Researcher: The target is the bacterial alkylphosphonate utilization protein PhnA: MLRAFFYNGAHFPSQQDPIMSNTDDNDTRTVRDSNGNPLANGDSVQLIKDLKVKGTSVTLKRGTIAKNIRLTDDDEEIECNVEKVKGLVLKTAFLKKV

The starting antibody Fv, numbered sequentially along each chain, is: VH: EVQLVQSGAEVKKPGSSVKVSCKASGYTFISYAISWVRQAPGQGLEWMGVIILSLDLINYAQKFQGRVTITADESTSTAYMELSSLRSEDTAVYYCARLRLVDSKHRFYWGQGTLVTVSS VL: NFMLTQPHSVSESPGKTVTISCTRSSGSIGDNDVQWYQQRPGSAPTTVIYEDSNRSSGVPDRFSGSIDSSSNSASLTISGLKTEDEADYYCQSYDDSAGVFVFGGGTKLTVL

Predicted starting complex, target first:
């Protein structure tokens, strides 16, 4: 049998478990951009570096703006659309609030 | 939780085709790529191709170009891999795996595998 | 396309340390992230290391990944070997220009 589960029997690790979810204030979760500025649903952000799409020749250029971001369960990431790339999840370390 | 559930084992004759499904749940289907990897008995992992839904992009390993077709149905969150003109050396376990495109914080998340046996 | 070369097999005693190499044939090992997968007999692979050196959730800290630019290779190091570590190990990276994923040939680890 492949692995110990029909998908749910694996004891090797849960998909998507964050390695670390860090804030200075353990009582409050705030999603912050690369400069420490708080982010909220509907904000606009700008890429602070070129982001290569792995396994392709596509690059999202520094300076590209994504509008109407959506926060996720992970305080180090947000979901957005950038140009023709839909449903993109980006690390907040690569973003700055505009 | 993330799940990738593949279709059941198949026995096929040389010259025929097989279509393996990979139903995803527990995440936003369009936000991740689905890669297909096979493993012949006693052999290593061999990459076949990837579908990158957010880019409308499909890439195939050169070895399989012309014989493999990878598709997806967003409405059912299911990816498919079809391999045509089957030969005995295509006997393998076929895996789907999910990965993130730009942010690789998340590694391959693997389906359970589908055994395809090609014999006369 | 580049290739990733791994030793076919390695073996070591329980409690000892083993290192599995993954050498890139052309271009720089540092150009693209390296992942490491563990596969026990009869099971699907699981990710143990991603982005060169990050452990997947639940992976013991005795597993570590590293990059050596001078030898153009990645390494998986397992210290304090346990019999449960006996498995096949694969490295994997990307060739962005070709639009492909590249897997190493795999290494069988035997814990004696």
């Amino acid at each position: 049998m492949l692995r110990a589960f029909f998908y749910n029997g694996a004891h090797f690790p849960s998909q998507q478990d964050p390695i670390m979810s860090n804030t200075d204030d353990n009582d409050t979760r705030t999603v912050r951009d690369s400069n420490g500025n708080p982010l909220a649903n509907g904000d606009s952000v700008q890429l602070i570096k070129d982001l290569k799409v792995k396994g392709t020749s596509v690059t999202l250029k520094r300076g590209t703006i994504a509008k109407n971001i959506r926060l996720t369960d992970d305080d180090e990431e947000i979901e957005c659309n950038v140009e023709k790339v839909k449903g993109l999840v980006l690390k907040t370390a690569f973003l700055k609030k505009v | 939780e993330v799940q990738l559930v593949q279709s059941g084992a198949e026995v096929k004759k040389p010259g025929s085709s097989v279509k393996v499904s990979c139903k995803a749940s527990g995440y936003t289907f369009i936000s991740y790529a689905i890669s297909w990897v096979r493993q012949a008995p006693g052999q290593g992992l061999e990459w076949m191709g990837v579908i990158i839904l957010s880019l409308d992009l499909i890439n195939y390993a050169q070895k399989f170009q012309g014989r493999v077709t990878i598709t997806a149905d967003e409405s059912t969150s299911t990816a498919y891999m079809e391999l045509s003109s089957l030969r005995s050396e295509d006997t393998a376990v076929y895996y789907c795996a999910r990965l993130r495109l730009v942010d690789s914080k998340h590694r391959f998340y693997w389906g359970q595998g589908t055994l395809v046996t090609v014999s006369s | 396309n580049f290739m990733l070369t791994q030793p076919h097999s390695v073996s070591e005693s329980p409690g000892k340390t083993v290192t599995i190499s993954c050498t890139r044939s052309s271009g720089s090992i540092g150009d693209n992230d390296v992942q490491w997968y563990q596969q026990r007999p009869g099971s699907a692979p699981t990710t143990v290391i991603y982005e060169d050196s990050n452990r997947s959730s639940g992976v013991p800290d005795r597993f570590s990944g590293s990059i050596d630019s001078s030898s153009n290779s990645a390494s998986l190091t397992i210290s304090g070997l346990k019999t449960e570590d006996e498995a096949d190990y694969y490295c994997q990276s990307y060739d962005d220009s070709a639009g492909v994923f590249v897997f190493g040939g795999g290494t069988k680890l035997t814990v004696l």

All structures and binding outcomes here are computed predictions, not assay results.

Estimate whether heavy T28R/light Y94A improves, impairs or maintains binding.

Modeller: It likely maintains it. Heavy T28 in CDR-H1 only grazes target E79, whereas arginine forms a salt bridge with it, though close to the target's positive R70. Light Y94A removes packing against target K54 and G55, and the pose shifts. Gains and losses may cancel, and the starting design remains the parent.

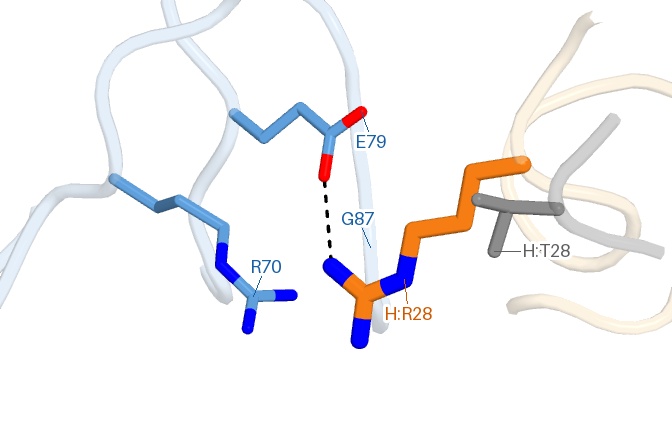
Heavy T28R is shown with target R70, E79 and G87, with the old side chain gray, the new one orange and target residues blue. Only one of the repeated predictions is pictured each time, with dashes for its possible hydrogen bonds; the text counts only contacts that most of the models share.

Researcher: What does light S57F do to affinity?

Modeller: Nothing meaningful; predicted affinity holds steady. The CDR-L2 serine brushes target P13 and S14, while phenylalanine rests on P18. The shifted pose adds heavy-chain contacts with target Q16 and D17 but loses the salt bridge from light E51 to target K91. The parent stays.

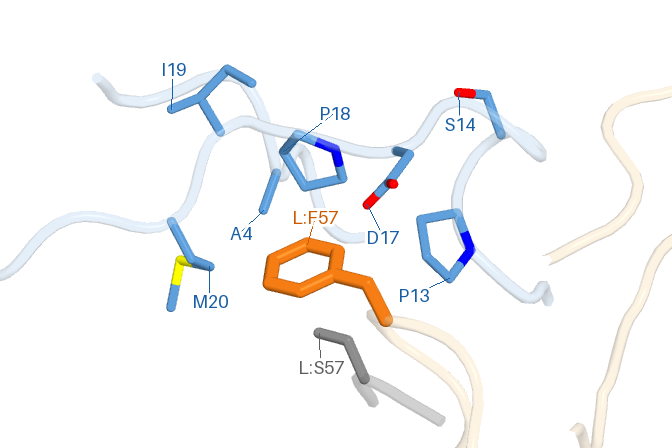
Light S57F is shown with target P13, S14, D17 and P18.

Researcher: Is heavy D103P a help, a hindrance or neither?

Modeller: A large predicted hindrance. This CDR-H3 aspartate only skims target V89 and K91, so its contacts don't explain the drop. The mutant has no reliable pose; proline may distort the loop here.

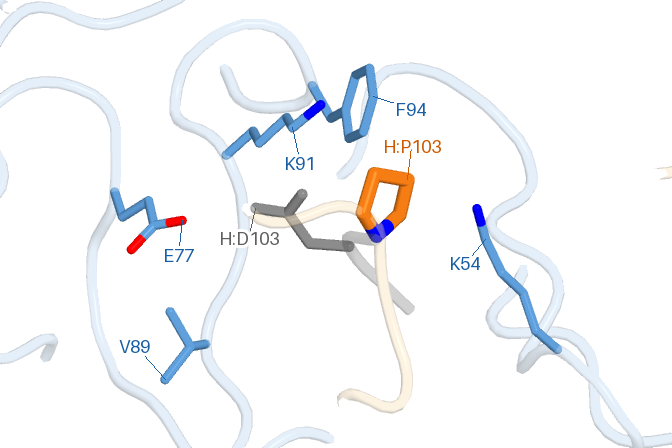
Heavy D103P is overlaid on the parent's pose, with target V89, K91 and F94.

Researcher: Does the light D96L mutant retain less affinity than the parent?

Modeller: Yes, it is predicted to retain far less. The CDR-L3 aspartate lies against target K52 and hydrogen-bonds to the backbone of G55. Leucine's side chain cannot make that bond, a plausible cause, though the mutant's placement is uncertain.

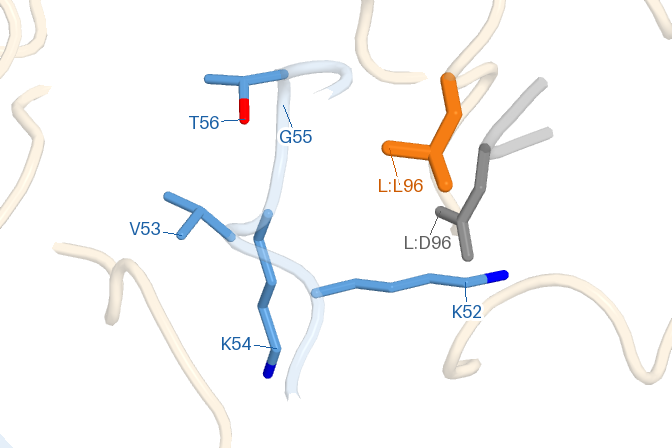
Light D96L is shown with target K52, G55 and T56.

Researcher: Does light D33W compromise binding?

Modeller: Yes, severely, in the prediction. The CDR-L1 aspartate forms a salt bridge with target K54. No dependable pose emerges with tryptophan, which removes the charge and may crowd that lysine.

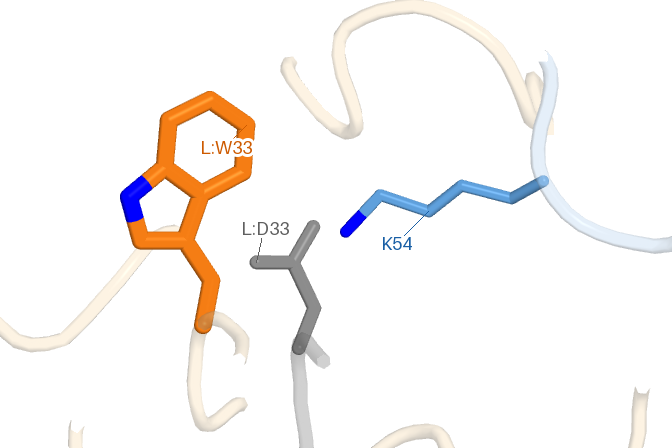
Light D33W is shown with target K54.

Researcher: Estimate whether heavy D103E/F108P improves, impairs or maintains binding.

Modeller: It likely improves it greatly, and this mutant becomes the parent. One methylene longer than aspartate, heavy E103 reaches a salt bridge with target K49 and packs against F94. Heavy 108 has no lasting target contact before or after, though proline could reshape CDR-H3. The pose shifts, bringing heavy H106 onto target E77, while light E51 loses its bridge to target K91 and light D96 its packing on target K52. The substitutions come together, so neither takes sole credit.

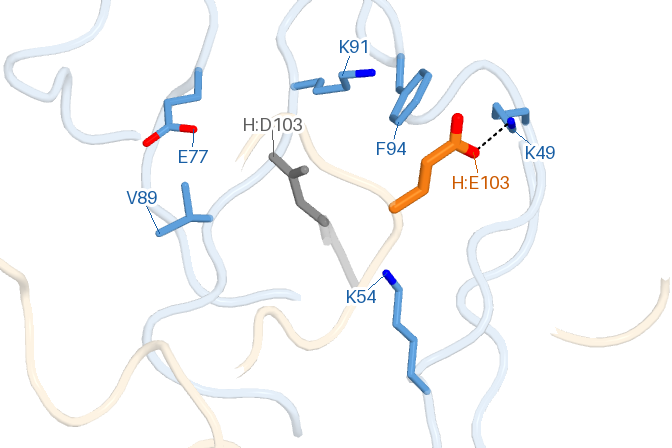
Heavy D103E is shown with target K49, V89, K91 and F94.

Researcher: What does heavy T28D do to affinity?

Modeller: Computed affinity stays about level, so threonine remains. In this parent it rests against target E79. Aspartate puts like charges together without an evident penalty, suggesting a tolerant position.

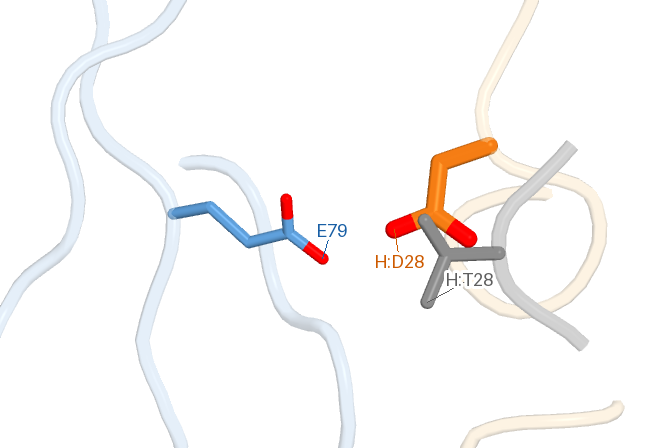
Heavy T28D is shown with target E79.

Researcher: What is your verdict on heavy E103T/S104R: help, hindrance or neither?

Modeller: A major hindrance, as modelled, with no trustworthy pose. Threonine cannot keep the glutamate's salt bridge to target K49. Heavy S104 only brushes target K91, and arginine would bring positive charge toward that lysine. Either substitution, or both, could be responsible.

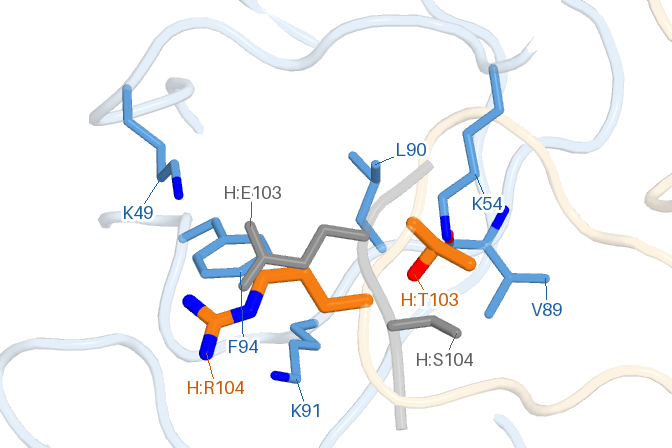
Heavy E103T/S104R is overlaid on the parent's pose, with target K49, K91 and F94.

Researcher: Does the heavy V102T mutant retain less affinity than the parent?

Modeller: Yes, it is expected to retain less. This CDR-H3 valine nestles against target L51 and V53, while threonine makes only glancing contacts nearby. The shapes are similar, but a hydroxyl replaces a methyl, which probably suits this hydrophobic patch poorly.

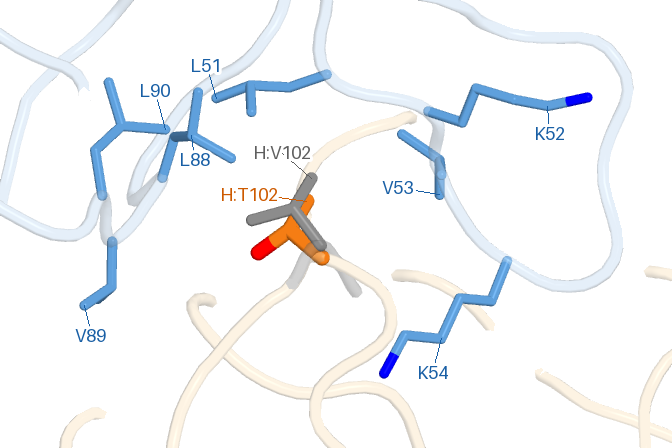
Heavy V102T is shown with target L51, V53 and L88.

Researcher: Does heavy K105P compromise binding?

Modeller: Yes, predicted binding weakens. The CDR-H3 lysine forms salt bridges with D74 and E76 in an acidic target loop. Proline sits against target K91 instead, and heavy H106 loses its packing on target E77. Lost charge pairing is a likely cause.

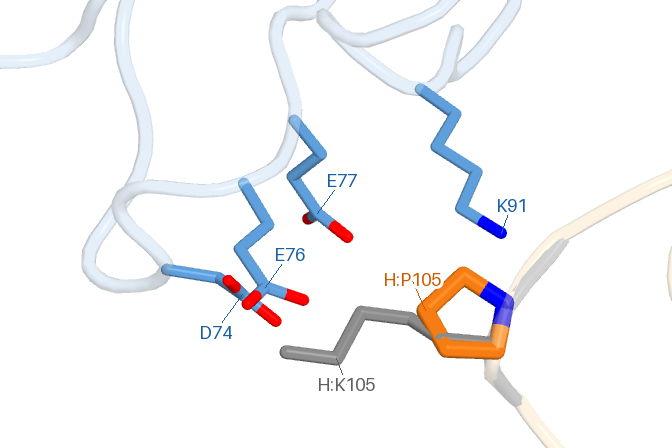
Heavy K105P is shown with target D74, E76, E77 and K91.

Researcher: Estimate whether heavy E103L improves, impairs or maintains binding.

Modeller: It likely impairs it greatly, and the mutant cannot be placed with confidence. Leucine could in principle pack against target F94 as glutamate does, but it cannot pair with target K49. That suggests the charge matters in this parent.

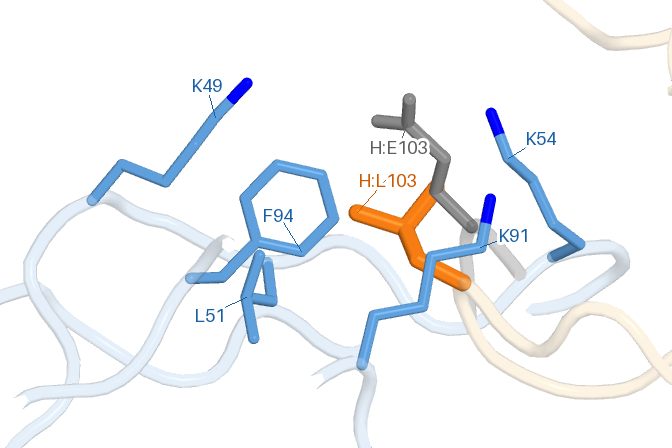
Heavy E103L is shown with target K49 and F94.

Researcher: What does heavy R100K do to affinity?

Modeller: It raises predicted affinity, making this mutant the parent. The CDR-H3 arginine forms a salt bridge with target E77 and contacts V89; lysine lies against target K54 instead. Trading away a salt bridge doesn't readily explain a gain, though a slimmer side chain may fit better.

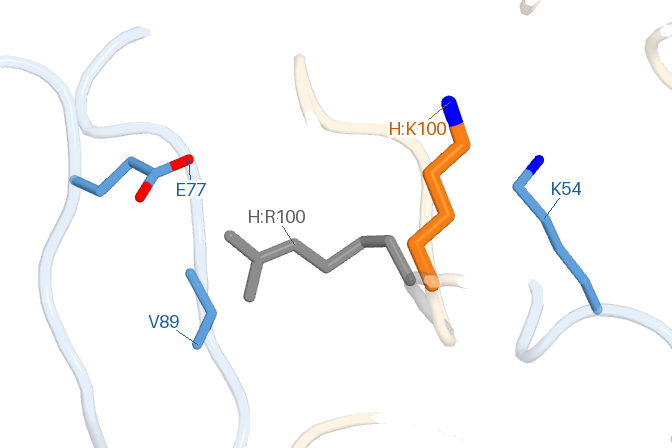
Heavy R100K is shown with target K54, E77 and V89.

Researcher: Is heavy K100P a help, a hindrance or neither?

Modeller: A help, by the prediction, and it is carried forward. Proline keeps the packing against target K54, and light D96 gains contact with target T56. Removing a positive charge beside the target lysine may contribute, as may stiffening the loop.

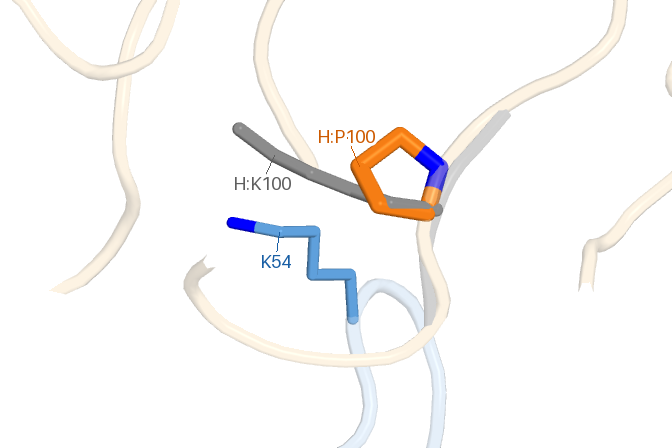
Heavy K100P is shown with target K54.

Researcher: Does the heavy S54N mutant retain less affinity than the parent?

Modeller: Yes, its computed affinity is lower. The CDR-H2 serine packs against target K86, and their backbones share a hydrogen bond. Asparagine still bonds to that backbone and adds contact with target V85, but the backbone-to-backbone pairing is gone. The smaller serine may allow a better approach.

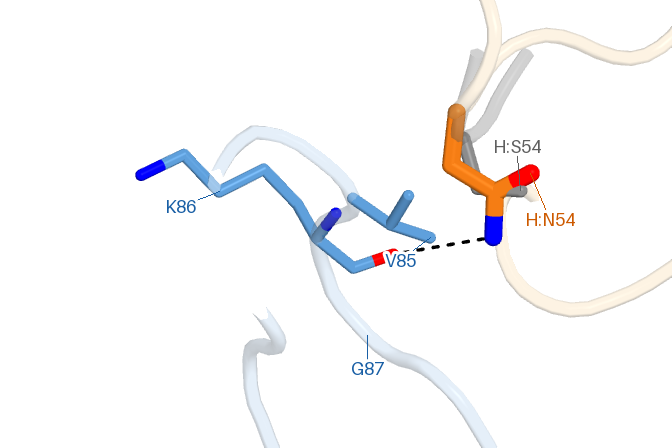
Heavy S54N is shown with target V85, K86 and G87.

Researcher: Does heavy P100Y/E103W compromise binding relative to the parent?

Modeller: Yes, predicted binding falls sharply, with no reliable pose. Tyrosine replaces the compact proline against target K54, and tryptophan removes the charge that pairs with target K49. Bulk and lost charge may both matter, but their shares can't be separated.

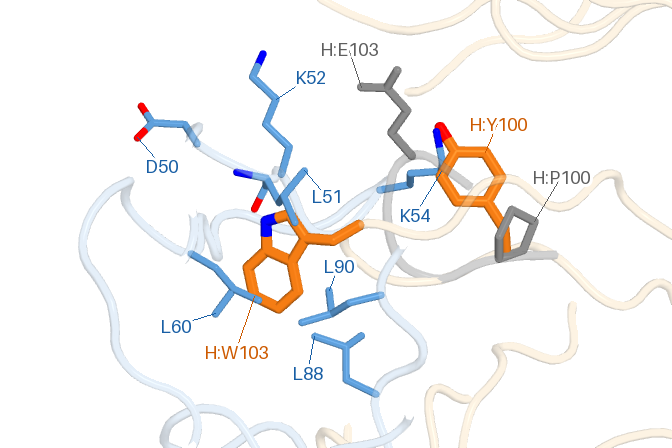
Heavy P100Y/E103W is overlaid on the parent's pose, with target L51, K52, K54 and L88.

Researcher: Which design ranks best overall?

Modeller: The one carrying heavy R100P/D103E/F108P, which has a confidently modelled interface and is predicted to bind far better than the start: VH: EVQLVQSGAEVKKPGSSVKVSCKASGYTFISYAISWVRQAPGQGLEWMGVIILSLDLINYAQKFQGRVTITADESTSTAYMELSSLRSEDTAVYYCARLPLVESKHRPYWGQGTLVTVSS VL: NFMLTQPHSVSESPGKTVTISCTRSSGSIGDNDVQWYQQRPGSAPTTVIYEDSNRSSGVPDRFSGSIDSSSNSASLTISGLKTEDEADYYCQSYDDSAGVFVFGGGTKLTVL

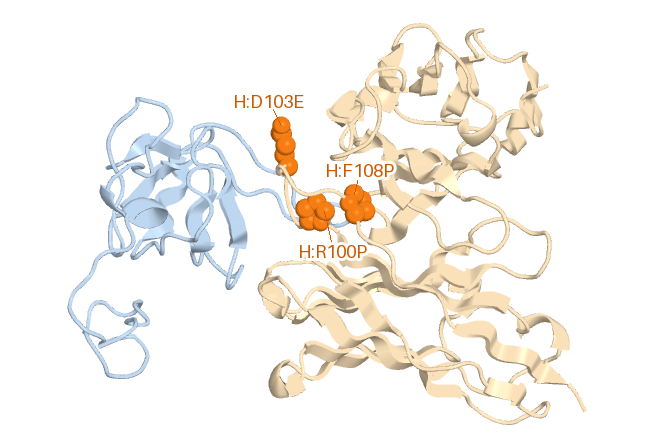
The whole final complex shows the target pale blue and the binder pale orange, with side chains that differ from the start as orange spheres.

Researcher: What does this target want from a binder?

Modeller: The predictions favor acidic side chains facing its lysines: heavy E103 at target K49, light D33 and E51 at target K54, and light D96 at target K52 and the G55 backbone. Target D74 and E76 call for the opposite charge, supplied by heavy K105.

They also favor nonpolar heavy V102 on target L51, V53 and L88, compact proline at heavy 100, and small serine at heavy 54. Heavy P108 accompanies E103, though its own contribution is unknown. Heavy 28 and light 57 appear tolerant.

They disfavor hydrophobic replacements at light 33, light 96 or heavy 103, and a hydroxyl at heavy 102. Proline depends on position: favored at heavy 100, it is best avoided at heavy 103 and 105.